Interviewer: The target comes from the AraC-type DNA-binding domain-containing proteins of Burkholderiales, and its sequence is: MPQYATIQGHVTYREGDGMPIAIPQGPVELTHAADSVTLSWQESNGAAGLAALPRDQFERYVREGLIALQN

The starting binder is a nanobody: DVQLVESGGGLVQPGGSLRLSCAASGFTSSIQAMSWFRQAPGKEREFIGAILVSPGMIYYAVSEKGRFTISRDNSKNTLYLQMNSLRPEDTAVYYCAALVRSGYFGKAENYDYWGQGTLVTVSS

The predicted pose of the binder on its target:
């Protein structure tokens, strides 16, 4: 049951144990799971990726206005 | 642990078609995306495209010009690559890969699981 959101601030994810990497500002698609939310995106140059965030971290970004949910 | 097995490679004439398959088994619930890569002799692995397991979104490399189509049979955990209008430049070992962590789909180093590869030879 996908939903959509907009990244409008500094939101990061990690590839394994590496340094935090910023998610590009702009539209993302959301895939919800019990303990995580997966964000997926495609950039204008064709690059595409995904990031699974812990649900509490995702919810914090939404509360802080860094992720804006869409209907 | 995830196991990937490619099949369907072979010798084909220019202009021909092949359909590659990749069967996934093991701990497949961990897979977030499945992808096709290829590697010609002496070259780096080249991203072809990926499909997100949920919700099934498909992403192709920018260089891909519509000759290849990715699909997936969810009931069989099988990824497909339909290749049409094949050219000698398409000669390569084709690899299936599974992404179980966050990252960009086109970066081979982000993939933890790889098949053995299947050789496609397009001879003029």
């Amino acid at each position: 049951m996908p939903q959509y959101a907009t990244i409008q601030g500094h939101v990061t994810y990690r590839e394994g144990d590496g340094m935090p990497i910023a998610i590009p500002q702009g539209p993302v698609e959301l895939t919800h799971a019990a303990d995580s939310v997966t964000l997926s995106w495609q950039e204008s140059n064709g690059a595409a990726g995904l990031a699974a965030l812990p649900r509490d971290q995702f919810e914090r970004y939404v509360r802080e206005g860094l992720i804006a949910l869409q209907n | 642990d995830v196991q990937l097995v490619e099949s369907g490679g072979g010798l084909v004439q220019p202009g021909g078609s092949l359909r590659l398959s990749c069967a996934a088994s093991g701990f497949t619930s961990s897979i977030q995306a499945m992808s096709w890569f290829r590697q010609a002799p002496g070259k780096e692995r080249e991203f072809i495209g990926a499909i997100l397991v949920s919700p099934g979104m498909i992403y192709y490399a920018v260089s891909e010009k519509g000759r290849f189509t990715i699909s997936r049979d969810n009931s069989k955990n099988t990824l497909y690559l339909q290749m049409n209008s094949l050219r000698p430049e398409d000669t390569a070992v084709y690899y299936c890969a599974a992404l179980v962590r966050s990252g960009y789909f086109g970066k081979a180093e982000n993939y933890d699981y790889w098949g053995q590869g299947t050789l496609v030879t397009v001879s003029s």

Where do they meet?

Designer: Mainly along target strand residues G46 to A52, with S40 to E43 and the loop around Y13 and E15 nearby. The binder's CDR3 pairs backbone to backbone with target A48 and L50, while CDR1, CDR2 and the framework add packing. Numbering is sequential along each chain, not by an antibody scheme. All structures and binding effects here are computed predictions, not measurements.

Interviewer: Does G106S, in CDR3, weaken or strengthen the binder's grip?

Designer: It greatly strengthens the predicted grip, and this design becomes the running best. Glycine has no lasting contact, whereas serine rests against target A47 and A48 and hydrogen bonds to the A48 backbone through both its backbone and its side chain. This probably extends the strand pairing. Binder Y59 and Y60 also gain contacts with target S40 and Q42, respectively, although binder N110 loses its hydrogen bond to target E15.

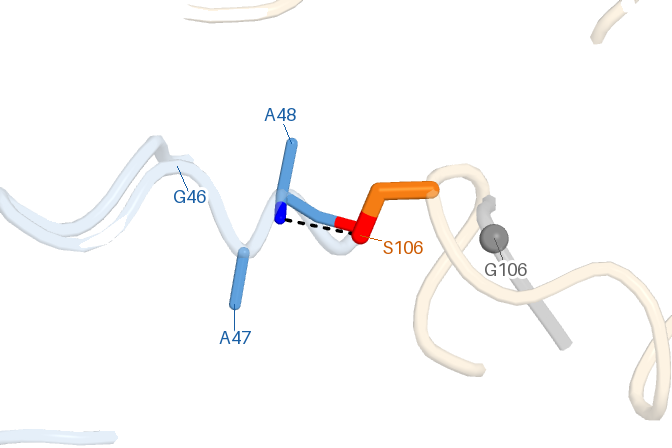
G106S with the old side chain in gray, the new one in orange, and target G46, A47 and A48 in blue. Throughout, dashed lines are the polar contacts of just the one model drawn; the discussion ignores those that don't recur across predictions.

Interviewer: Is P55T, in CDR2, expected to keep, gain or lose binding?

Designer: It is likely to lose binding, so proline stays. Both residues lie against target T31, so the contacts don't explain the loss. Proline's rigidity may help shape the loop.

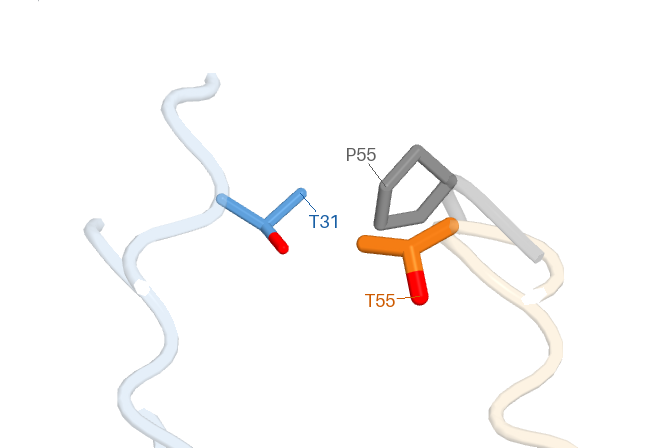
P55T beside target T31.

Interviewer: Does G103D, in CDR3, outperform the running best?

Designer: No, it is predicted to underperform by a wide margin. The backbone hydrogen bond with target L50 survives, but binder Y104 loses its hydrogen bond to target W41, and binder V62 leaves target G46. A larger, charged residue may shift how the loop sits.

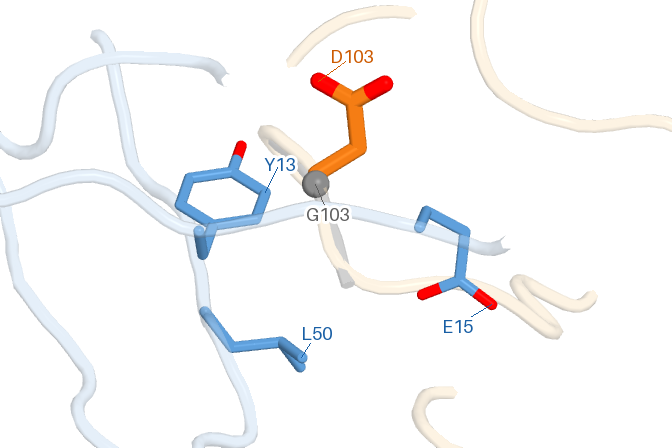
G103D with target Y13, E15 and L50.

Interviewer: Will S102G, next door, let the binder engage more strongly?

Designer: No, far less strongly in the prediction. Serine nestles against target Y13 and A51 and hydrogen bonds to the A52 backbone. Glycine only grazes the target, and the bond from binder Y104 to target W41 goes too. The hydroxyl seems to anchor this stretch.

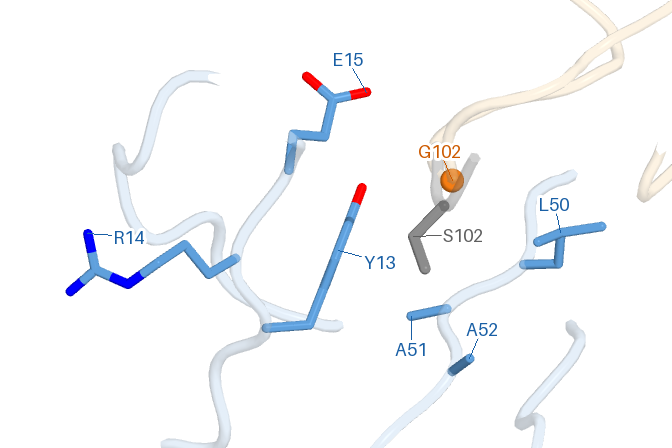
S102G with target Y13, E15, A51 and A52.

Interviewer: How would S54I and M57R together, in CDR2, change engagement?

Designer: They strengthen predicted engagement, and both enter the running best. Binder position 54 only brushes target T31 either way. Arginine keeps methionine's packing against target E29 and adds a salt bridge, while binder Y59 loses a hydrogen bond to that glutamate. Charge pairing is a plausible reason, but this design doesn't separate the changes.

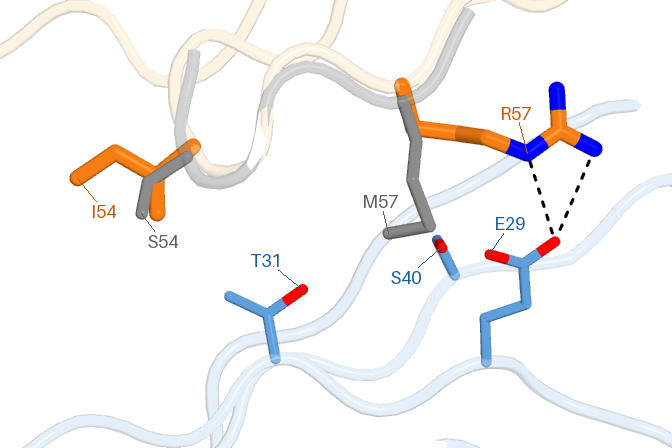
S54I and M57R with target E29, T31 and S40.

Interviewer: Does Y111L, in CDR3, weaken or strengthen the grip?

Designer: It strengthens the modelled grip and is carried forward. Neither residue has a steady contact with the target. Elsewhere, binder Y59 gains packing against target W41, and binder N110 regains its bond to target E15, so the effect is probably indirect.

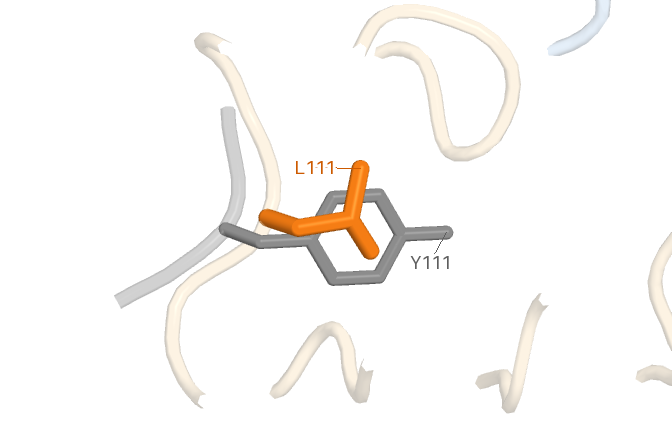
Y111L, with no target residue close enough to draw.

Interviewer: Should S102I keep, gain or lose binding?

Designer: It is expected to lose binding. Isoleucine touches target Y13, E15, L50 and A51, but its side chain cannot make serine's hydrogen bond to the A52 backbone. Binder Q32 and L52 also come away from target L50. Added hydrophobic bulk apparently doesn't replace that polar anchor.

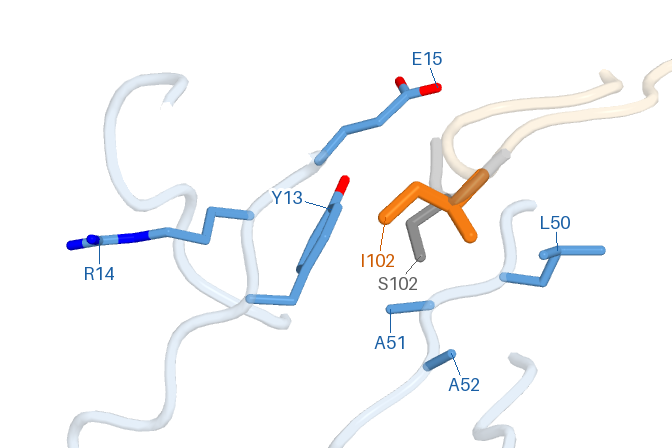
S102I with target Y13, E15, L50, A51 and A52.

Interviewer: Does I54R outperform the running best?

Designer: No, they are predicted to perform alike, so isoleucine stays. It skims target T31, and arginine merely skims target T31 and A33. This position seems too peripheral for the charge to matter.

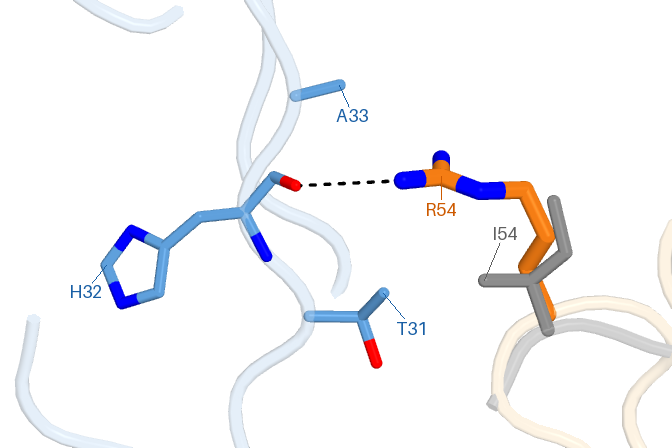
I54R with target T31, H32 and A33.

Interviewer: Will G103W with S106K make the binder engage more strongly?

Designer: No, predicted engagement is far weaker. The design has no reliable bound position, so its contacts can't be read. The original residues pair with the backbone of target L50 and A48, where bulky replacements may not fit, but neither change can be blamed alone.

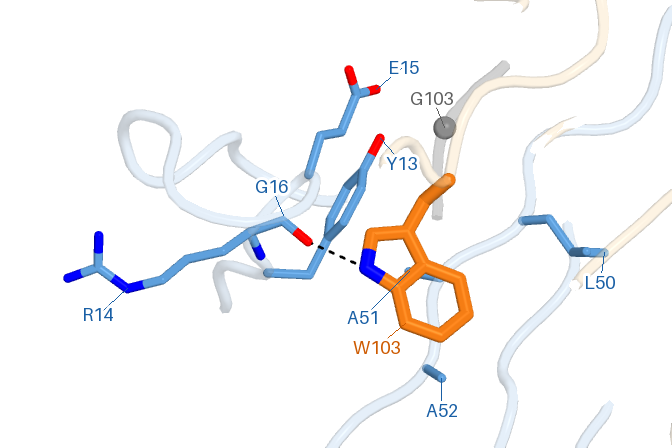
G103W with target Y13 to G16 and L50 to A52.

Interviewer: How would G103I change engagement?

Designer: It sharply weakens computed engagement. Isoleucine keeps the backbone bond to target L50 and adds packing against target Y13, I21 and W41. Yet binder Y104 loses its hydrogen bond to W41, as with G103D. Filling this space may displace the neighbouring tyrosine.

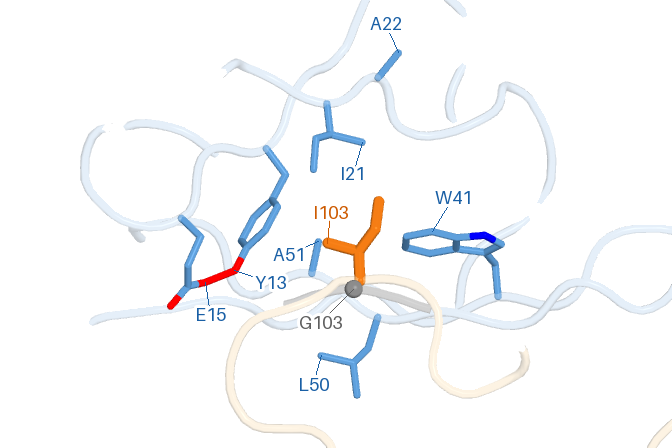
G103I with target Y13, I21, W41 and L50.

Interviewer: Do S102F and S106F together weaken or strengthen the grip?

Designer: They greatly weaken the predicted grip, and no dependable pose emerges. The serines' hydroxyls bond to the backbone of target A52 and A48. Phenylalanine lacks that group and needs much more room, which could hurt at either position.

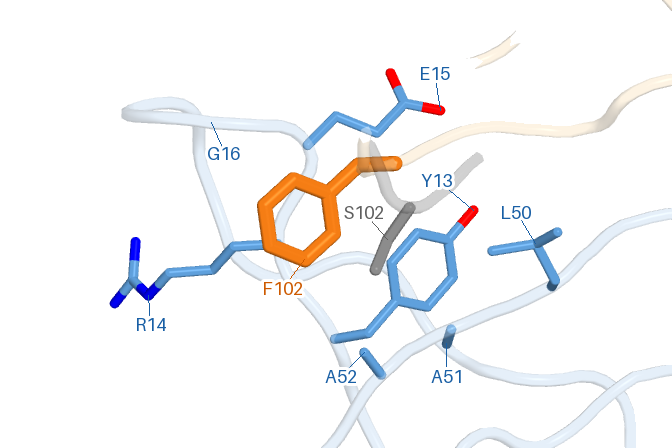
S102F, laid onto the earlier design's pose, with target Y13 to G16 and L50 to A52.

Interviewer: Is G103A expected to keep, gain or lose binding?

Designer: It is likely to keep it, and glycine stays. The backbone bond to target L50 holds, as does the bond from binder Y104 to target W41. Target E15 trades its hydrogen bond with binder N110 for a salt bridge with binder R101. There appears to be room for a methyl group here, but little more.

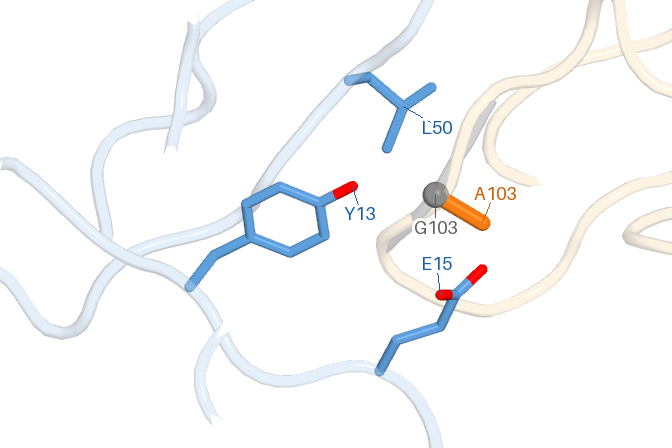
G103A with target Y13, E15 and L50.

Interviewer: Does I58T, in CDR2, outperform the running best?

Designer: No, they perform alike in the prediction, and the change isn't kept. Neither residue holds a contact with the target. Binder L52 slips off target L50 at no evident cost.

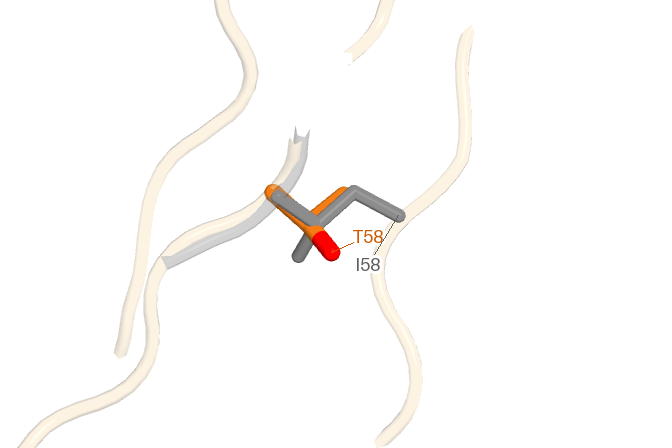
I58T, with no target residue near enough to show.

Interviewer: Will F105L with S106E, both in CDR3, give stronger engagement?

Designer: No, much weaker, as modelled. Phenylalanine covers target A48, G49 and L50, while leucine keeps only the packing and backbone bond at A48. Glutamate touches target A47 but loses serine's hydrogen bonds to A48. Binder R57 and Y59 also lose packing against target E29 and S40. Either change could be loosening the interface.

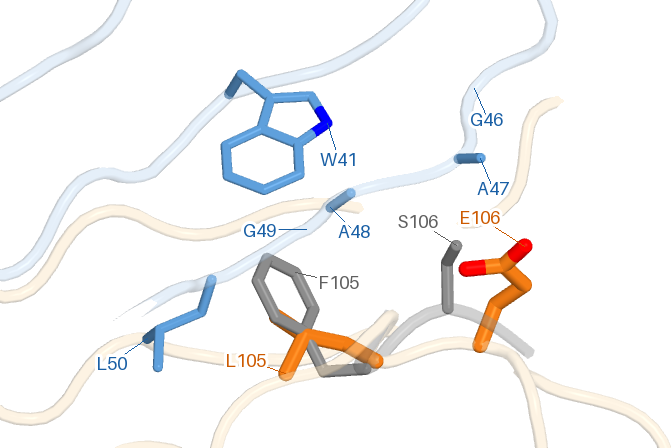
F105L and S106E with target W41 and G46 to L50.

Interviewer: How would A33V in CDR1, together with I54T, change engagement?

Designer: They leave predicted engagement about the same, and neither is kept. Valine packs against target L50, which alanine hardly reaches, but binder L52 and L99 lose their contacts there, perhaps cancelling the gain. Threonine, like isoleucine, only grazes target T31.

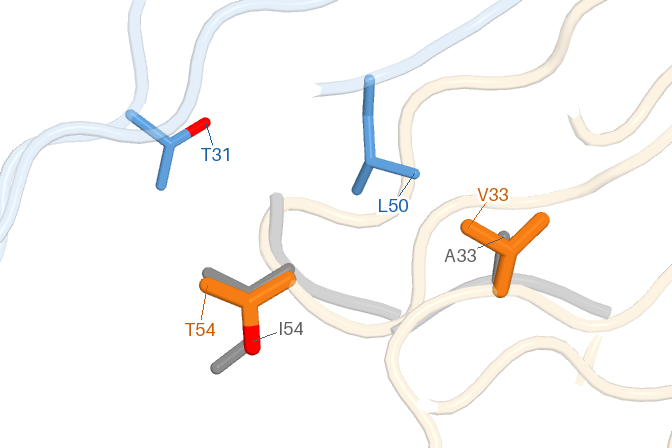
A33V and I54T with target T31 and L50.

Interviewer: Does F105S weaken or strengthen the grip?

Designer: It severely weakens the computed grip, leaving no trustworthy pose from which to read contacts. The phenylalanine ring lies across target A48, G49 and L50. A glycine leaves a strand's surface open to a flat ring, and a small polar serine presumably can't cover it.

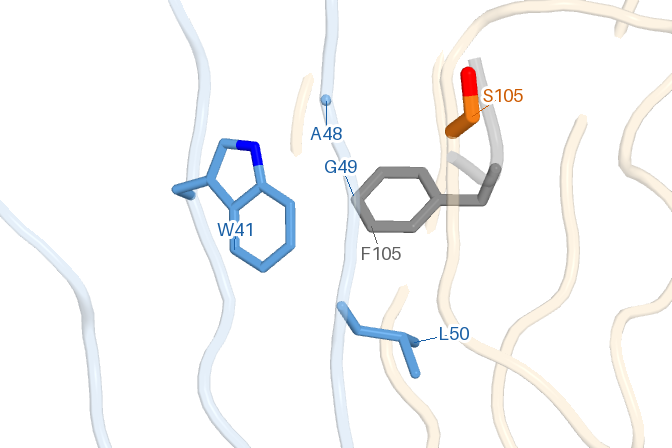
F105S, laid onto the earlier design's pose, with target W41, A48, G49 and L50.

Interviewer: Should S102R keep, gain or lose binding?

Designer: It is expected to lose binding. Arginine lies against target Y13, L50 and A51 and bonds to the backbone of target R14 instead of A52. Binder R101 gains a salt bridge with target E15, while binder R57 loses packing against target E29. The new bonds seem not to make up for the one to A52.

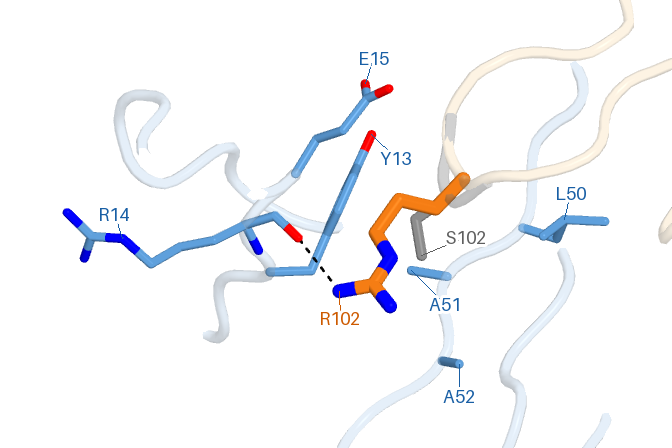
S102R with target Y13 to E15 and L50 to A52.

Interviewer: Does Y104K, in CDR3, outperform the running best?

Designer: No, it is predicted to underperform. Tyrosine hydrogen bonds to target W41 and E43 and packs against both, as well as A47 to G49. Lysine forms a salt bridge with E43 but keeps packing only at A48 and G49. The charge pair is apparently worth less than the ring and its hydroxyl.

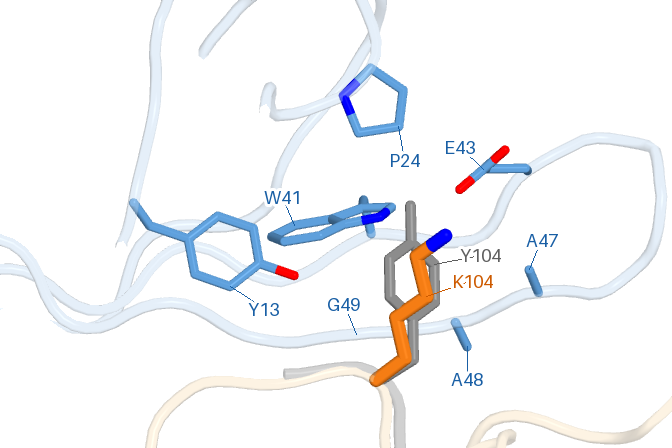
Y104K with target W41, E43, A47, A48 and G49.

Interviewer: Will S102N let the binder engage more strongly?

Designer: No, about as strongly in the prediction, so serine stays. Asparagine preserves the packing against target Y13 and A51 and the bond to the A52 backbone, adding one to the R14 backbone. Among the replacements here, it alone shows the A52 bond and it alone holds level, which suggests that bond matters.

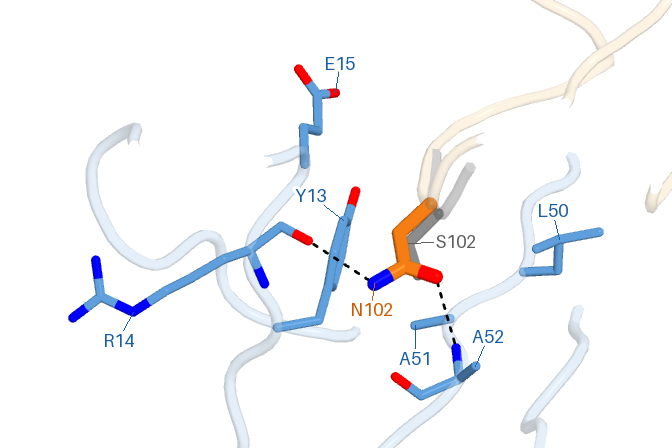
S102N with target Y13, R14, A51 and A52.

Interviewer: Which design is best overall?

Designer: The one carrying G106S, S54I, M57R and Y111L. It is predicted to bind far better than the start, with a confidently modelled interface. Its sequence is: DVQLVESGGGLVQPGGSLRLSCAASGFTSSIQAMSWFRQAPGKEREFIGAILVIPGRIYYAVSEKGRFTISRDNSKNTLYLQMNSLRPEDTAVYYCAALVRSGYFSKAENLDYWGQGTLVTVSS

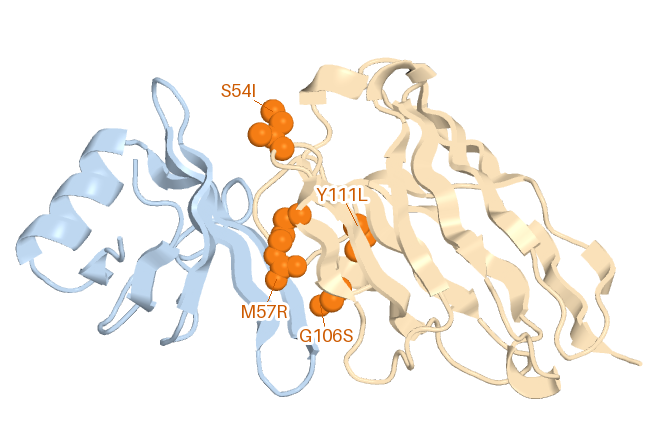
The whole final complex, with the target pale blue, the binder pale orange, and side chains that differ from the start as orange spheres.

Interviewer: What does this target want from a binder?

Designer: The predictions favor a CDR3 that fits closely along target A48 to A52, with binder positions 102 to 106 carrying the interface. They favor serine or asparagine at 102 to bond with the target's A52 backbone, and glycine or alanine at 103. Tyrosine at 104 reaches target W41 and E43, phenylalanine at 105 covers the strand, and serine at 106 bonds to target A48. Around that core, they favor proline at 55, leucine at 111, and arginine at 57 facing target E29, though that arginine's benefit is seen only alongside S54I. Binder positions 54 and 58 look tolerant.

They argue against anything much larger than alanine at 103, against losing the anchoring hydrogen bond at 102, and against removing the ring at 104 or 105. Large residues at 106 also look risky, although they appear only in paired changes.